The target is the bacterial large ribosomal subunit protein uL1.

Target sequence: MSRGKKYKNSLSTYDSTVEYGLDKAIDILHGFPKSNFDESVDITVNLGVDPRHADQLVRGMVSLPNGTGKKVKVVVISKDDDKNSKVKDIGAFDSGSKDLLDKISKGWLDFDVLIASPDMMSEVGKLGRVLGPRGLMPNPKTGTVTNDLEKAVSEIIAGKVEYRVDKSGIISVSVGRVSFEKDKIIENIKACIGAILKAKPSSVKGVYFKKFSISSTMSPGLKIDKSEFTN

Starting minibinder sequence: SKFYEDLIDFLDELENEDFSLEEAYENFEELLEELADNIEGNMNEIEIFMLMFDYFEIHGPEDEDYKEDLIEFLKEIKELYKRLMQ

Folding the sequences together gives this model.
Amino acid sequence: MSRGKKYKNSLSTYDSTVEYGLDKAIDILHGFPKSNFDESVDITVNLGVDPRHADQLVRGMVSLPNGTGKKVKVVVISKDDDKNSKVKDIGAFDSGSKDLLDKISKGWLDFDVLIASPDMMSEVGKLGRVLGPRGLMPNPKTGTVTNDLEKAVSEIIAGKVEYRVDKSGIISVSVGRVSFEKDKIIENIKACIGAILKAKPSSVKGVYFKKFSISSTMSPGLKIDKSEFTN
Amino acid sequence: SKFYEDLIDFLDELENEDFSLEEAYENFEELLEELADNIEGNMNEIEIFMLMFDYFEIHGPEDEDYKEDLIEFLKEIKELYKRLMQ
């Protein structure tokens, strides 16, 4: 993988073989060479799950007490004109029914979250080729398939974020920006890890919470001592 | 239901016919689309659709043992569907 000068300079400021305490790791991350933009801070969690099994496809939502620093564009699909109007008043980027869904099917994807009422899922589900690659398909497990559209919009705008395991058993989540104060990043991380730990499938054999690291958009990963989050 | 019968038929075809990996992937996608077309706001069907959709998005014909893994996954879906929809 080709790596830029900022990445290589960041890598030289710490020992990549060491697992750091979370507090120290954020100090190191804040000391990395700065880029032209306020980089996202991400966590990466390696879970001991087998995502080939339906009950081990770990997925859910967590409320980040300090948000991610990103204004989230929420789109709502429902048949109820009154609710569609109300969710716009709450802060949804757009709302509509089949006409808005037709626009999405033609390639309009300038939004971050799609919420759908259950009775629209026959139409929304057909758009897998468009919505799937962007991770936009609504899901009951994340509360994005729901009749309570106003609550779902409010929660997402307030800083609720999705976590989802990939085929390697890894979850990656944005937990803030490099400009956030250290304590705010720590609070977000603790909420996120807490939620992921509670989501442990009963079918998991062996160690569930295997590895934990933190990075910014342009930085290498810092390995974190997971003992702060385990017994 | 029509979906459940088609799921059983697809499983039988996967186990007994010489599908290419690409054909298995394409037929799985067709089964997903069938389930999507027949969702009538039933949250159990939506949940089953989403498990299948998530699997389809995560795993592809380039994966080691894709066909065998898909057979085992669909057997899990078959049992889940039977319990939730009876």

All structures and outcomes here are computed, not measured: each effect is inferred by comparing how a structure prediction model scores the interface of one design against that of another.

## Ile39→Val

Ile39 lies in a loop of the binder, between its second and third helices, and its side chain rests against target Ser122. Our model estimates that Ile39→Val does not change binding, so the starting design remains the incumbent. Val39 still meets Ser122 and also touches target Met121. The two side chains differ by a single carbon and are both nonpolar, which probably explains why so little changes.

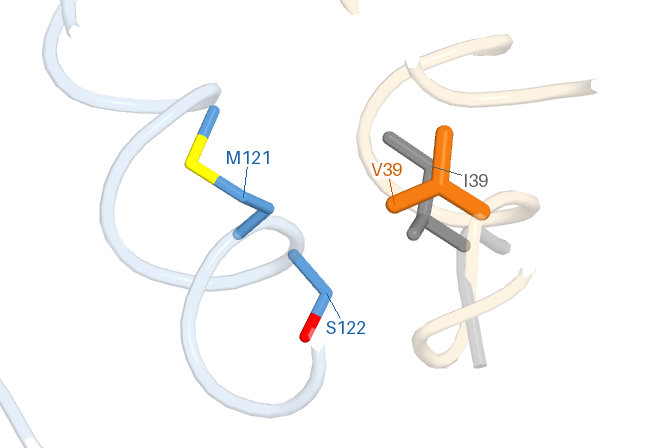
Ile39→Val beside target Met121 and Ser122, with the old side chain in gray, the new one in orange and the target in blue. Only one of the repeated predictions is pictured each time, with dashes for its possible hydrogen bonds; some don't hold up in repeat predictions, and the text doesn't count them.

## Ala36→Asp + Glu57→Gln

Ala36, on helix 2 of the binder, sits against target Gly125. Glu57, on helix 3, lies against target Gly132. For the binder in complex with the target, the double variant is predicted to be an affinity-reducing change, and the incumbent stays. Asp36 touches target Ser122 and Gly125 and hydrogen-bonds to the backbone of target Lys126, while Gln57 keeps its place against Gly132. Elsewhere, binder Asp37 loses its salt bridge with Lys126 and binder Phe49 its contact with Gly125. These losses may outweigh the new hydrogen bond, but the two mutations cannot be judged separately.

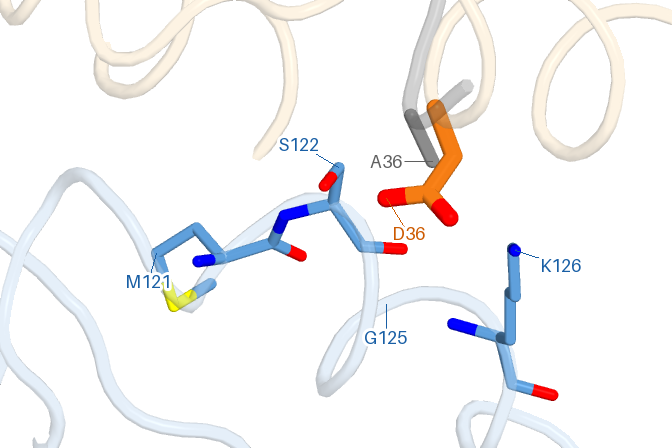
Ala36→Asp near target Met121, Ser122, Gly125 and Lys126.

## Ala36→Gly + Glu76→Tyr

Ala36 again touches target Gly125. Glu76, on helix 4, hydrogen-bonds to target His53 and to the backbone of target Ala54, but it also lies close to target Asp55, which carries the same negative charge. This variant behaves, in the model, as a binder equivalent to the incumbent, which is retained. Gly36 makes only marginal contact with Ser122, Tyr76 lies against Ala54, and binder Asp37 loses its salt bridge with Lys126. Relief from the repulsion at Asp55 may offset the lost polar contacts, though the pair leaves this unresolved.

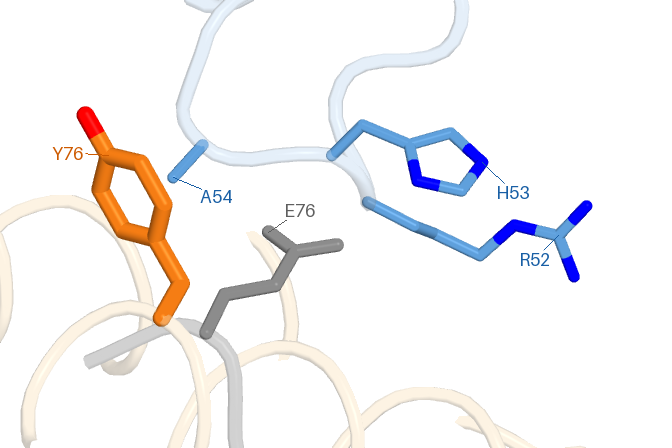
Glu76→Tyr near target Arg52, His53 and Ala54.

## Met50→Gln + Phe53→Lys

Both residues sit on helix 3. Met50 lies against target Met137, Pro138 and Asn139, and Phe53 against target Gly128, Gly132 and Met137. Consider Met50→Gln + Phe53→Lys, which is predicted to worsen binding severely; the incumbent is unchanged. The model does not place this variant on the target with confidence, so no new contacts can be read. A likely reason is that a polar and a charged side chain replace two nonpolar ones on a largely nonpolar surface. The share owed to each is unknown.

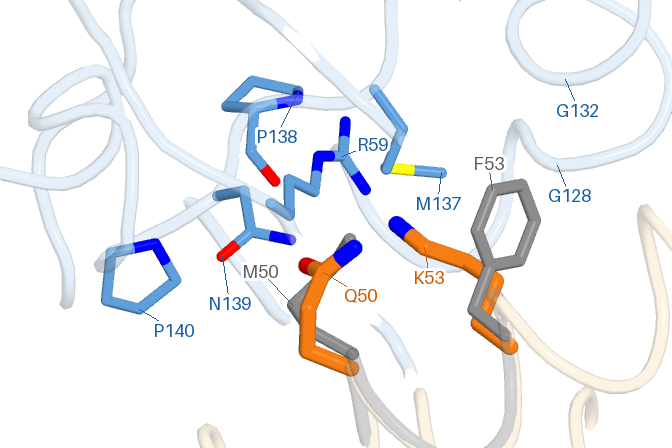
Met50→Gln and Phe53→Lys, laid onto the earlier design's pose, near target Arg59, Gly128, Gly132, Met137, Pro138, Asn139 and Pro140.

## Ile46→Leu

Ile46, on helix 3, touches target Pro118, Met121, Pro140 and Val145. As a result of Ile46→Leu, predicted affinity holds, and the starting design continues as the incumbent. Leu46 keeps Met121 and Pro140 but loses the other two, and binder Met50 no longer reaches Met137. Leucine is as nonpolar as isoleucine and the same size, which may be why the lost contacts cost so little.

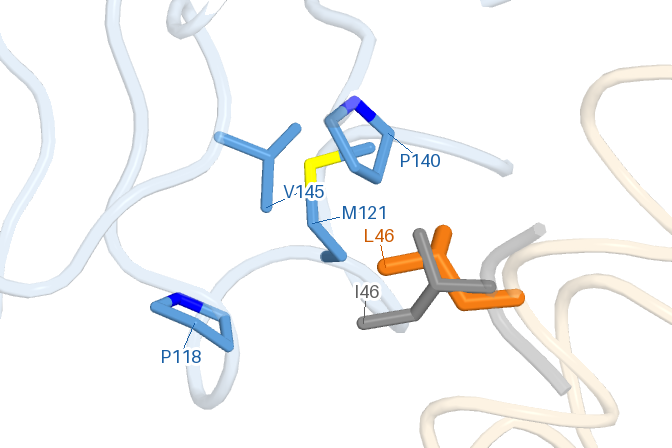
Ile46→Leu near target Pro118, Met121, Pro140 and Val145.

## Phe49→Leu + Leu51→Phe

On helix 3, Phe49 lies against target Gly125 and Leu51 against target Ala54. Our model estimates that Phe49→Leu + Leu51→Phe greatly diminishes binding, and the incumbent is kept. Again there is no trustworthy placement from which to read new contacts. Both side chains remain nonpolar, so the likelier problem is size: the larger group now sits at 51 and the smaller at 49. Which mutation matters more cannot be told.

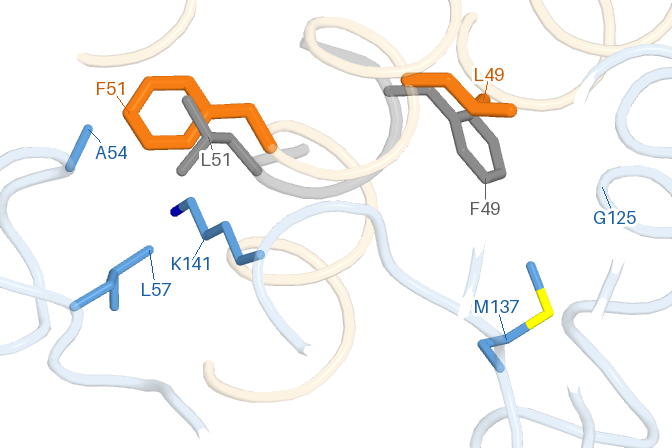
Phe49→Leu and Leu51→Phe near target Ala54, Leu57, Gly125, Met137 and Lys141.

## Glu57→Asp

Glu57, on helix 3, rests against target Gly132 without a charged partner. For the binder in complex with the target, the Glu57→Asp variant is predicted to be an affinity-enhancing change, and it becomes the new incumbent. Asp57 forms a salt bridge with target Arg164, and binder Leu51 gains contact with target Leu57. The pairing of opposite charges is a plausible source of the gain.

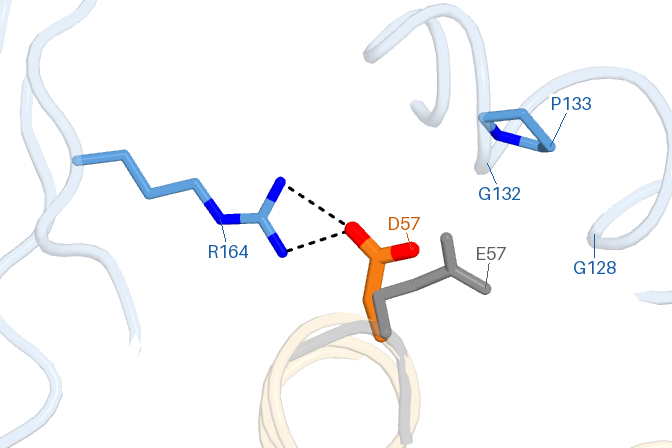
Glu57→Asp near target Gly128, Gly132, Pro133 and Arg164.

## Met50→Phe

In the Asp57 design, Met50 touches target Met137, Asn139 and Pro140. Variant Met50→Phe behaves, by prediction, as a compromised binder, and the Asp57 design stays. Phe50 reaches more of the target, adding Met121, Pro138 and Val145. In exchange, binder Leu51 loses target Leu57 and binder Asp54 loses a hydrogen bond to Asn139. The rigid ring may fit less well here than flexible methionine, since more contacts do not bring a better result.

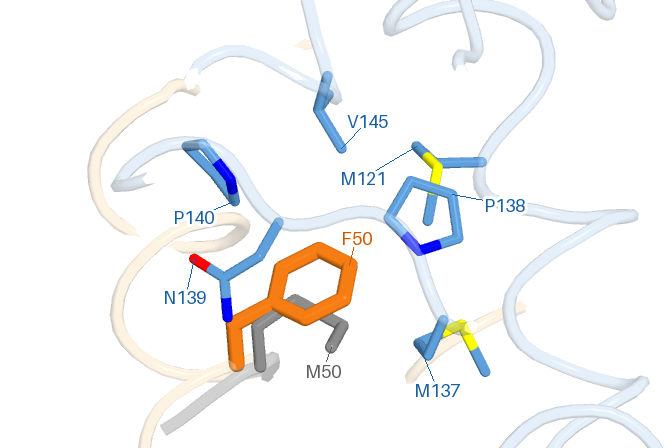
Met50→Phe near target Met121, Met137, Pro138, Asn139, Pro140 and Val145.

## Asp54→Asn + Glu76→Gln

Asp54, on helix 3, forms salt bridges with target Arg59 and Arg164 and a hydrogen bond to target Asn139. Glu76, on helix 4, hydrogen-bonds to His53 and the Ala54 backbone, near Asp55. Consider Asp54→Asn + Glu76→Gln, which is predicted to worsen binding by a wide margin; the incumbent holds its place. Asn54 keeps only a hydrogen bond to Arg59, and Gln76 only the one to the Ala54 backbone. Binder Glu33 also loses a salt bridge with target Arg129. Both mutations remove negative charge, a likely handicap beside arginines, but their effects are not separated.

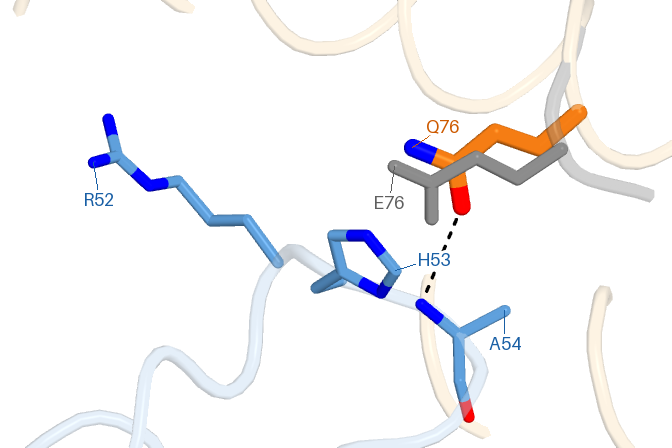
Glu76→Gln near target Arg52, His53 and Ala54.

## Phe53→Pro

Phe53, in the middle of helix 3, lies against target Gly128, Gly132 and Met137. As a result of Phe53→Pro, predicted affinity decreases sharply, and the incumbent is not replaced. Pro53 makes no lasting contact with the target, and binder Leu51 loses target Leu57. Proline removes the aromatic ring and also disfavors the interior of a helix, so either effect could contribute.

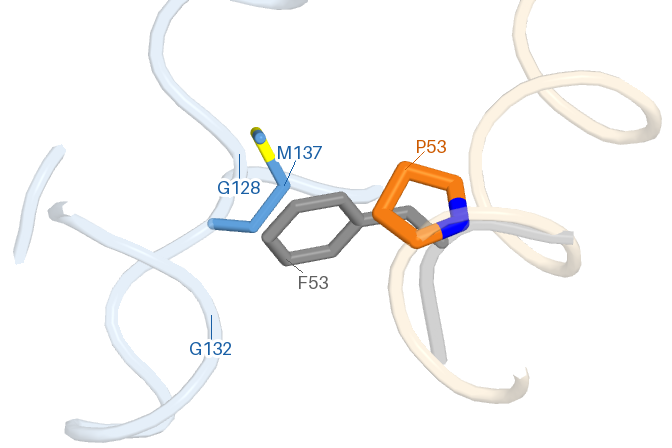
Phe53→Pro near target Gly128, Gly132 and Met137.

## Tyr55→Lys

Tyr55, on helix 3, rests against target Arg52. Our model estimates that Tyr55→Lys strongly diminishes binding, leaving the Asp57 design as the incumbent. Lys55 forms a hydrogen bond to the backbone of Arg52, but the aromatic contact is gone, and binder Glu33 loses its salt bridge with target Arg129. Lysine and arginine are both positively charged, so repulsion is a probable cause.

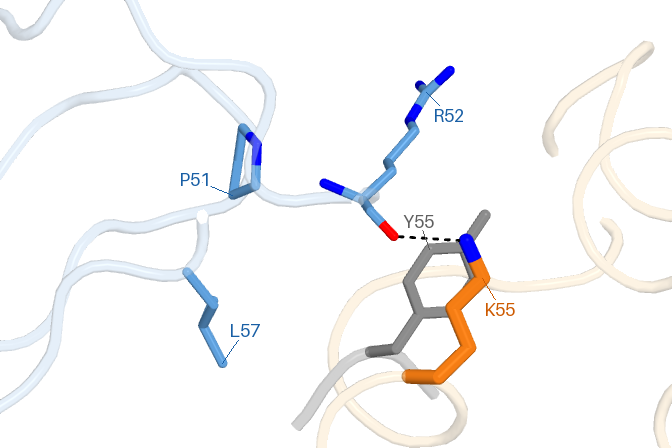
Tyr55→Lys near target Pro51, Arg52 and Leu57.

## Phe73→Trp

Phe73, on helix 4, lies against target Ala54. For the binder in complex with the target, the Phe73→Trp variant is predicted to be an affinity-reducing change, and the incumbent remains. Trp73 keeps Ala54 and adds His53, while binder His59 gains contact with target Pro51. The contacts do not explain the decline; the larger ring system may simply be harder to accommodate.

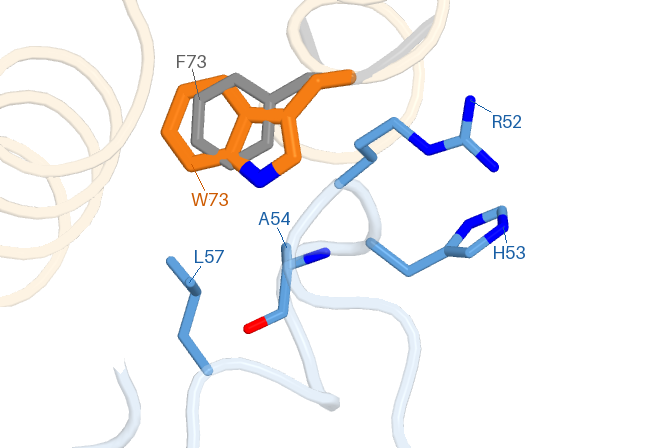
Phe73→Trp near target Arg52, His53, Ala54 and Leu57.

## Leu51→Val + Phe53→Tyr

Leu51 touches target Ala54 and Leu57, and Phe53 again covers Gly128, Gly132 and Met137. This variant behaves, in the model, as a badly compromised binder, and the incumbent is kept. Val51 retains only Ala54. Tyr53 hydrogen-bonds to the backbones of Gly128 and Gly132 and still lies against Gly128 and Met137. Binder Glu33 loses its salt bridge with Arg129. The smaller valine may fill the site near Leu57 poorly, but the pair does not show which mutation does the harm.

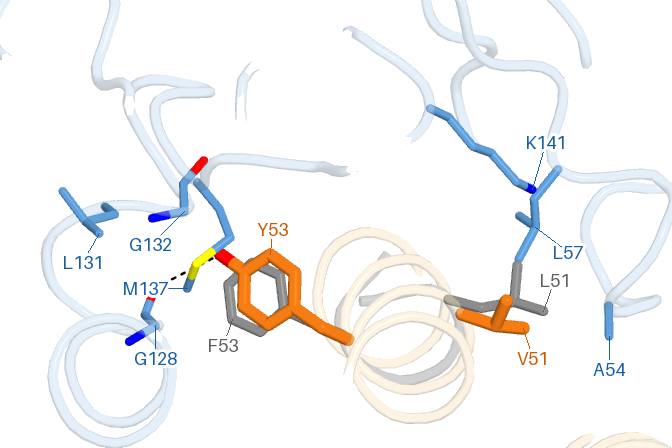
Leu51→Val and Phe53→Tyr near target Ala54, Leu57, Gly128, Leu131, Gly132, Met137 and Lys141.

## Ile58→Trp

Ile58, near the end of helix 3, rests against target Lys167. Consider Ile58→Trp, which is predicted to worsen binding markedly; the incumbent does not change. Trp58 spreads over target Leu57, Arg164, Val165, Asp166 and Lys167. Meanwhile, binder Met50 loses Pro140, Leu51 loses Leu57 and Asp54 loses its contact with Arg59. The bulk of tryptophan probably gains local contact at the expense of its neighbors.

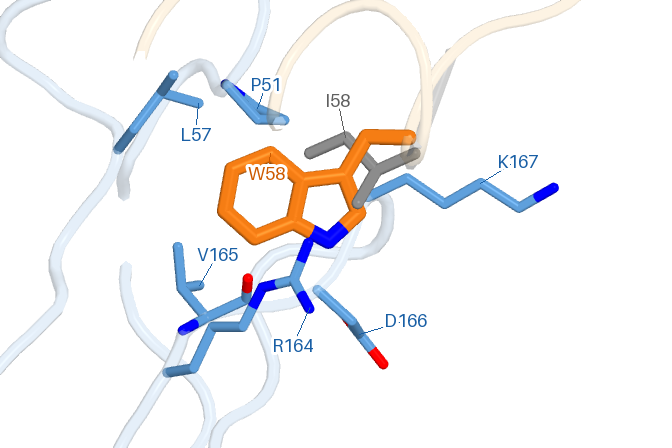
Ile58→Trp near target Pro51, Leu57, Arg164, Val165, Asp166 and Lys167.

## Phe53→Trp + Asp54→Gln

Phe53 lies against target Gly128, Gly132 and Met137, while Asp54 holds its salt bridges with Arg59 and Arg164 and its hydrogen bond to Asn139. As a result of Phe53→Trp + Asp54→Gln, predicted affinity increases, and this variant, which retains Asp57, becomes the incumbent. Trp53 hydrogen-bonds to the backbone of target Gly125 and lies against Gly128 and Met137; Gln54 touches target Leu57. Binder Tyr25 gains a hydrogen bond to Arg129, although Asp57 loses its salt bridge with Arg164. Tryptophan offers both a broad aromatic surface and a polar group, a plausible advantage, but the gain belongs to the pair.

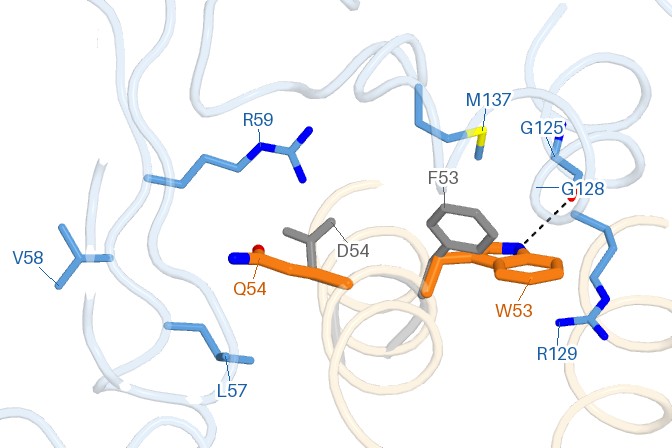
Phe53→Trp and Asp54→Gln near target Leu57, Val58, Arg59, Gly125, Gly128, Arg129 and Met137.

## Phe49→Tyr

Phe49 rests against target Gly125, close to Trp53. Our model estimates that Phe49→Tyr does not change binding, so the incumbent stays. Tyr49 keeps the contact and adds a hydrogen bond to the Gly125 backbone, but Trp53 loses its own hydrogen bond there. One polar contact seems to replace another.

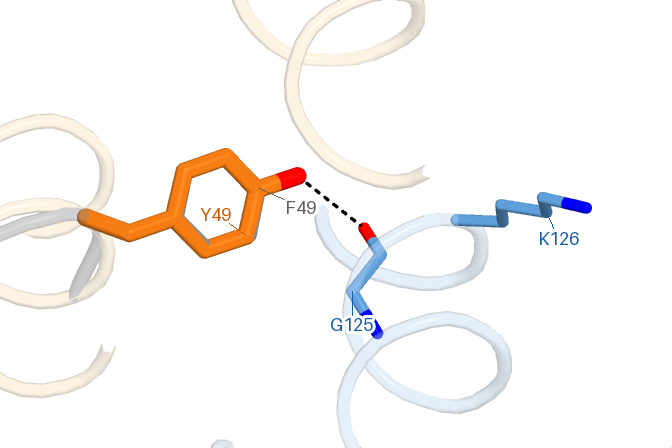
Phe49→Tyr near target Gly125 and Lys126.

## Glu62→Trp

Glu62, in the loop after helix 3, forms a salt bridge with target Lys167. For the binder in complex with the target, the Glu62→Trp variant is predicted to be a strongly affinity-reducing change, and the incumbent stands. Trp62 finds no stable partner on the target. Asp57 regains its salt bridge with Arg164, but Tyr25 loses its hydrogen bond to Arg129. Replacing a negative charge beside a lysine with a neutral ring is the likely cause.

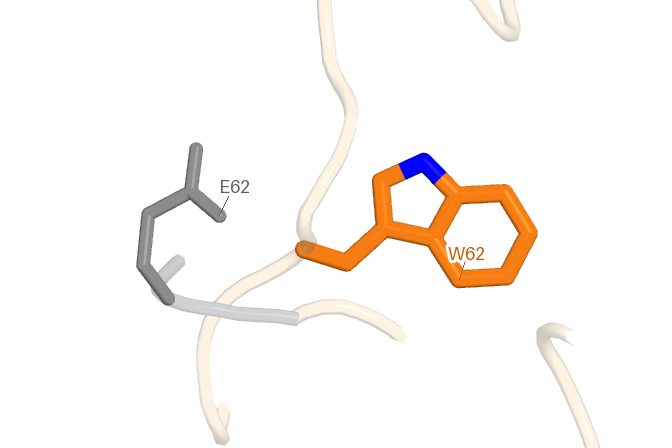
Glu62→Trp, with the old binder laid onto the new pose and no target residue close enough to be drawn.

## The final design

The overall best design carries Phe53→Trp, Asp54→Gln and Glu57→Asp, and its predicted binding is far better than that of the starting design.

Final minibinder sequence: SKFYEDLIDFLDELENEDFSLEEAYENFEELLEELADNIEGNMNEIEIFMLMWQYFDIHGPEDEDYKEDLIEFLKEIKELYKRLMQ

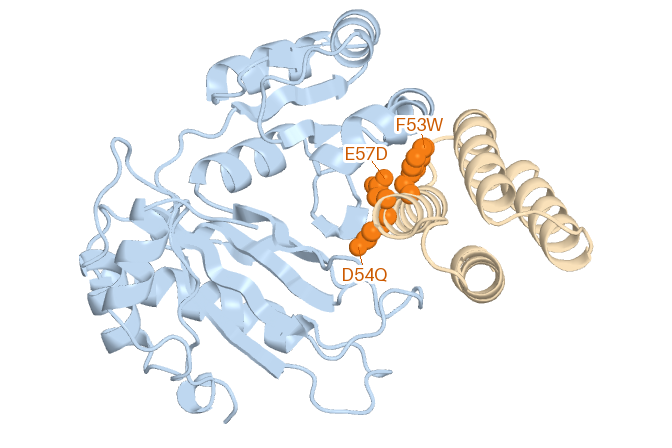
The whole final complex, with the target in pale blue, the binder in pale orange and the side chains that differ from the start as orange spheres.

## What this target wants from a binder

The predictions favor a nonpolar helix 3 set against the target's Pro118–Val145 region. Position 46 accepts isoleucine or leucine, and position 50 prefers methionine to phenylalanine. Position 53 appears to want a large aromatic side chain: tryptophan succeeds alongside Gln54, proline fails alone, and lysine and tyrosine fail only in company. Position 49 tolerates phenylalanine or tyrosine. Leu51 is best left alone, although both of its replacements were tested in pairs.

Around this core, the target's basic residues favor acidic or aromatic partners. Glu62 suits Lys167, and Tyr55 suits Arg52, where lysine is strongly disfavored. Aspartate is preferred to glutamate at 57, though its salt bridge with Arg164 is not always present. Position 54 need not be acidic when Trp53 is beside it.

Extra bulk is a poor bet: tryptophan at 58 or 73 adds contacts yet is predicted to weaken binding. The evidence at 36 and 76 comes only from paired mutations and supports no firm rule.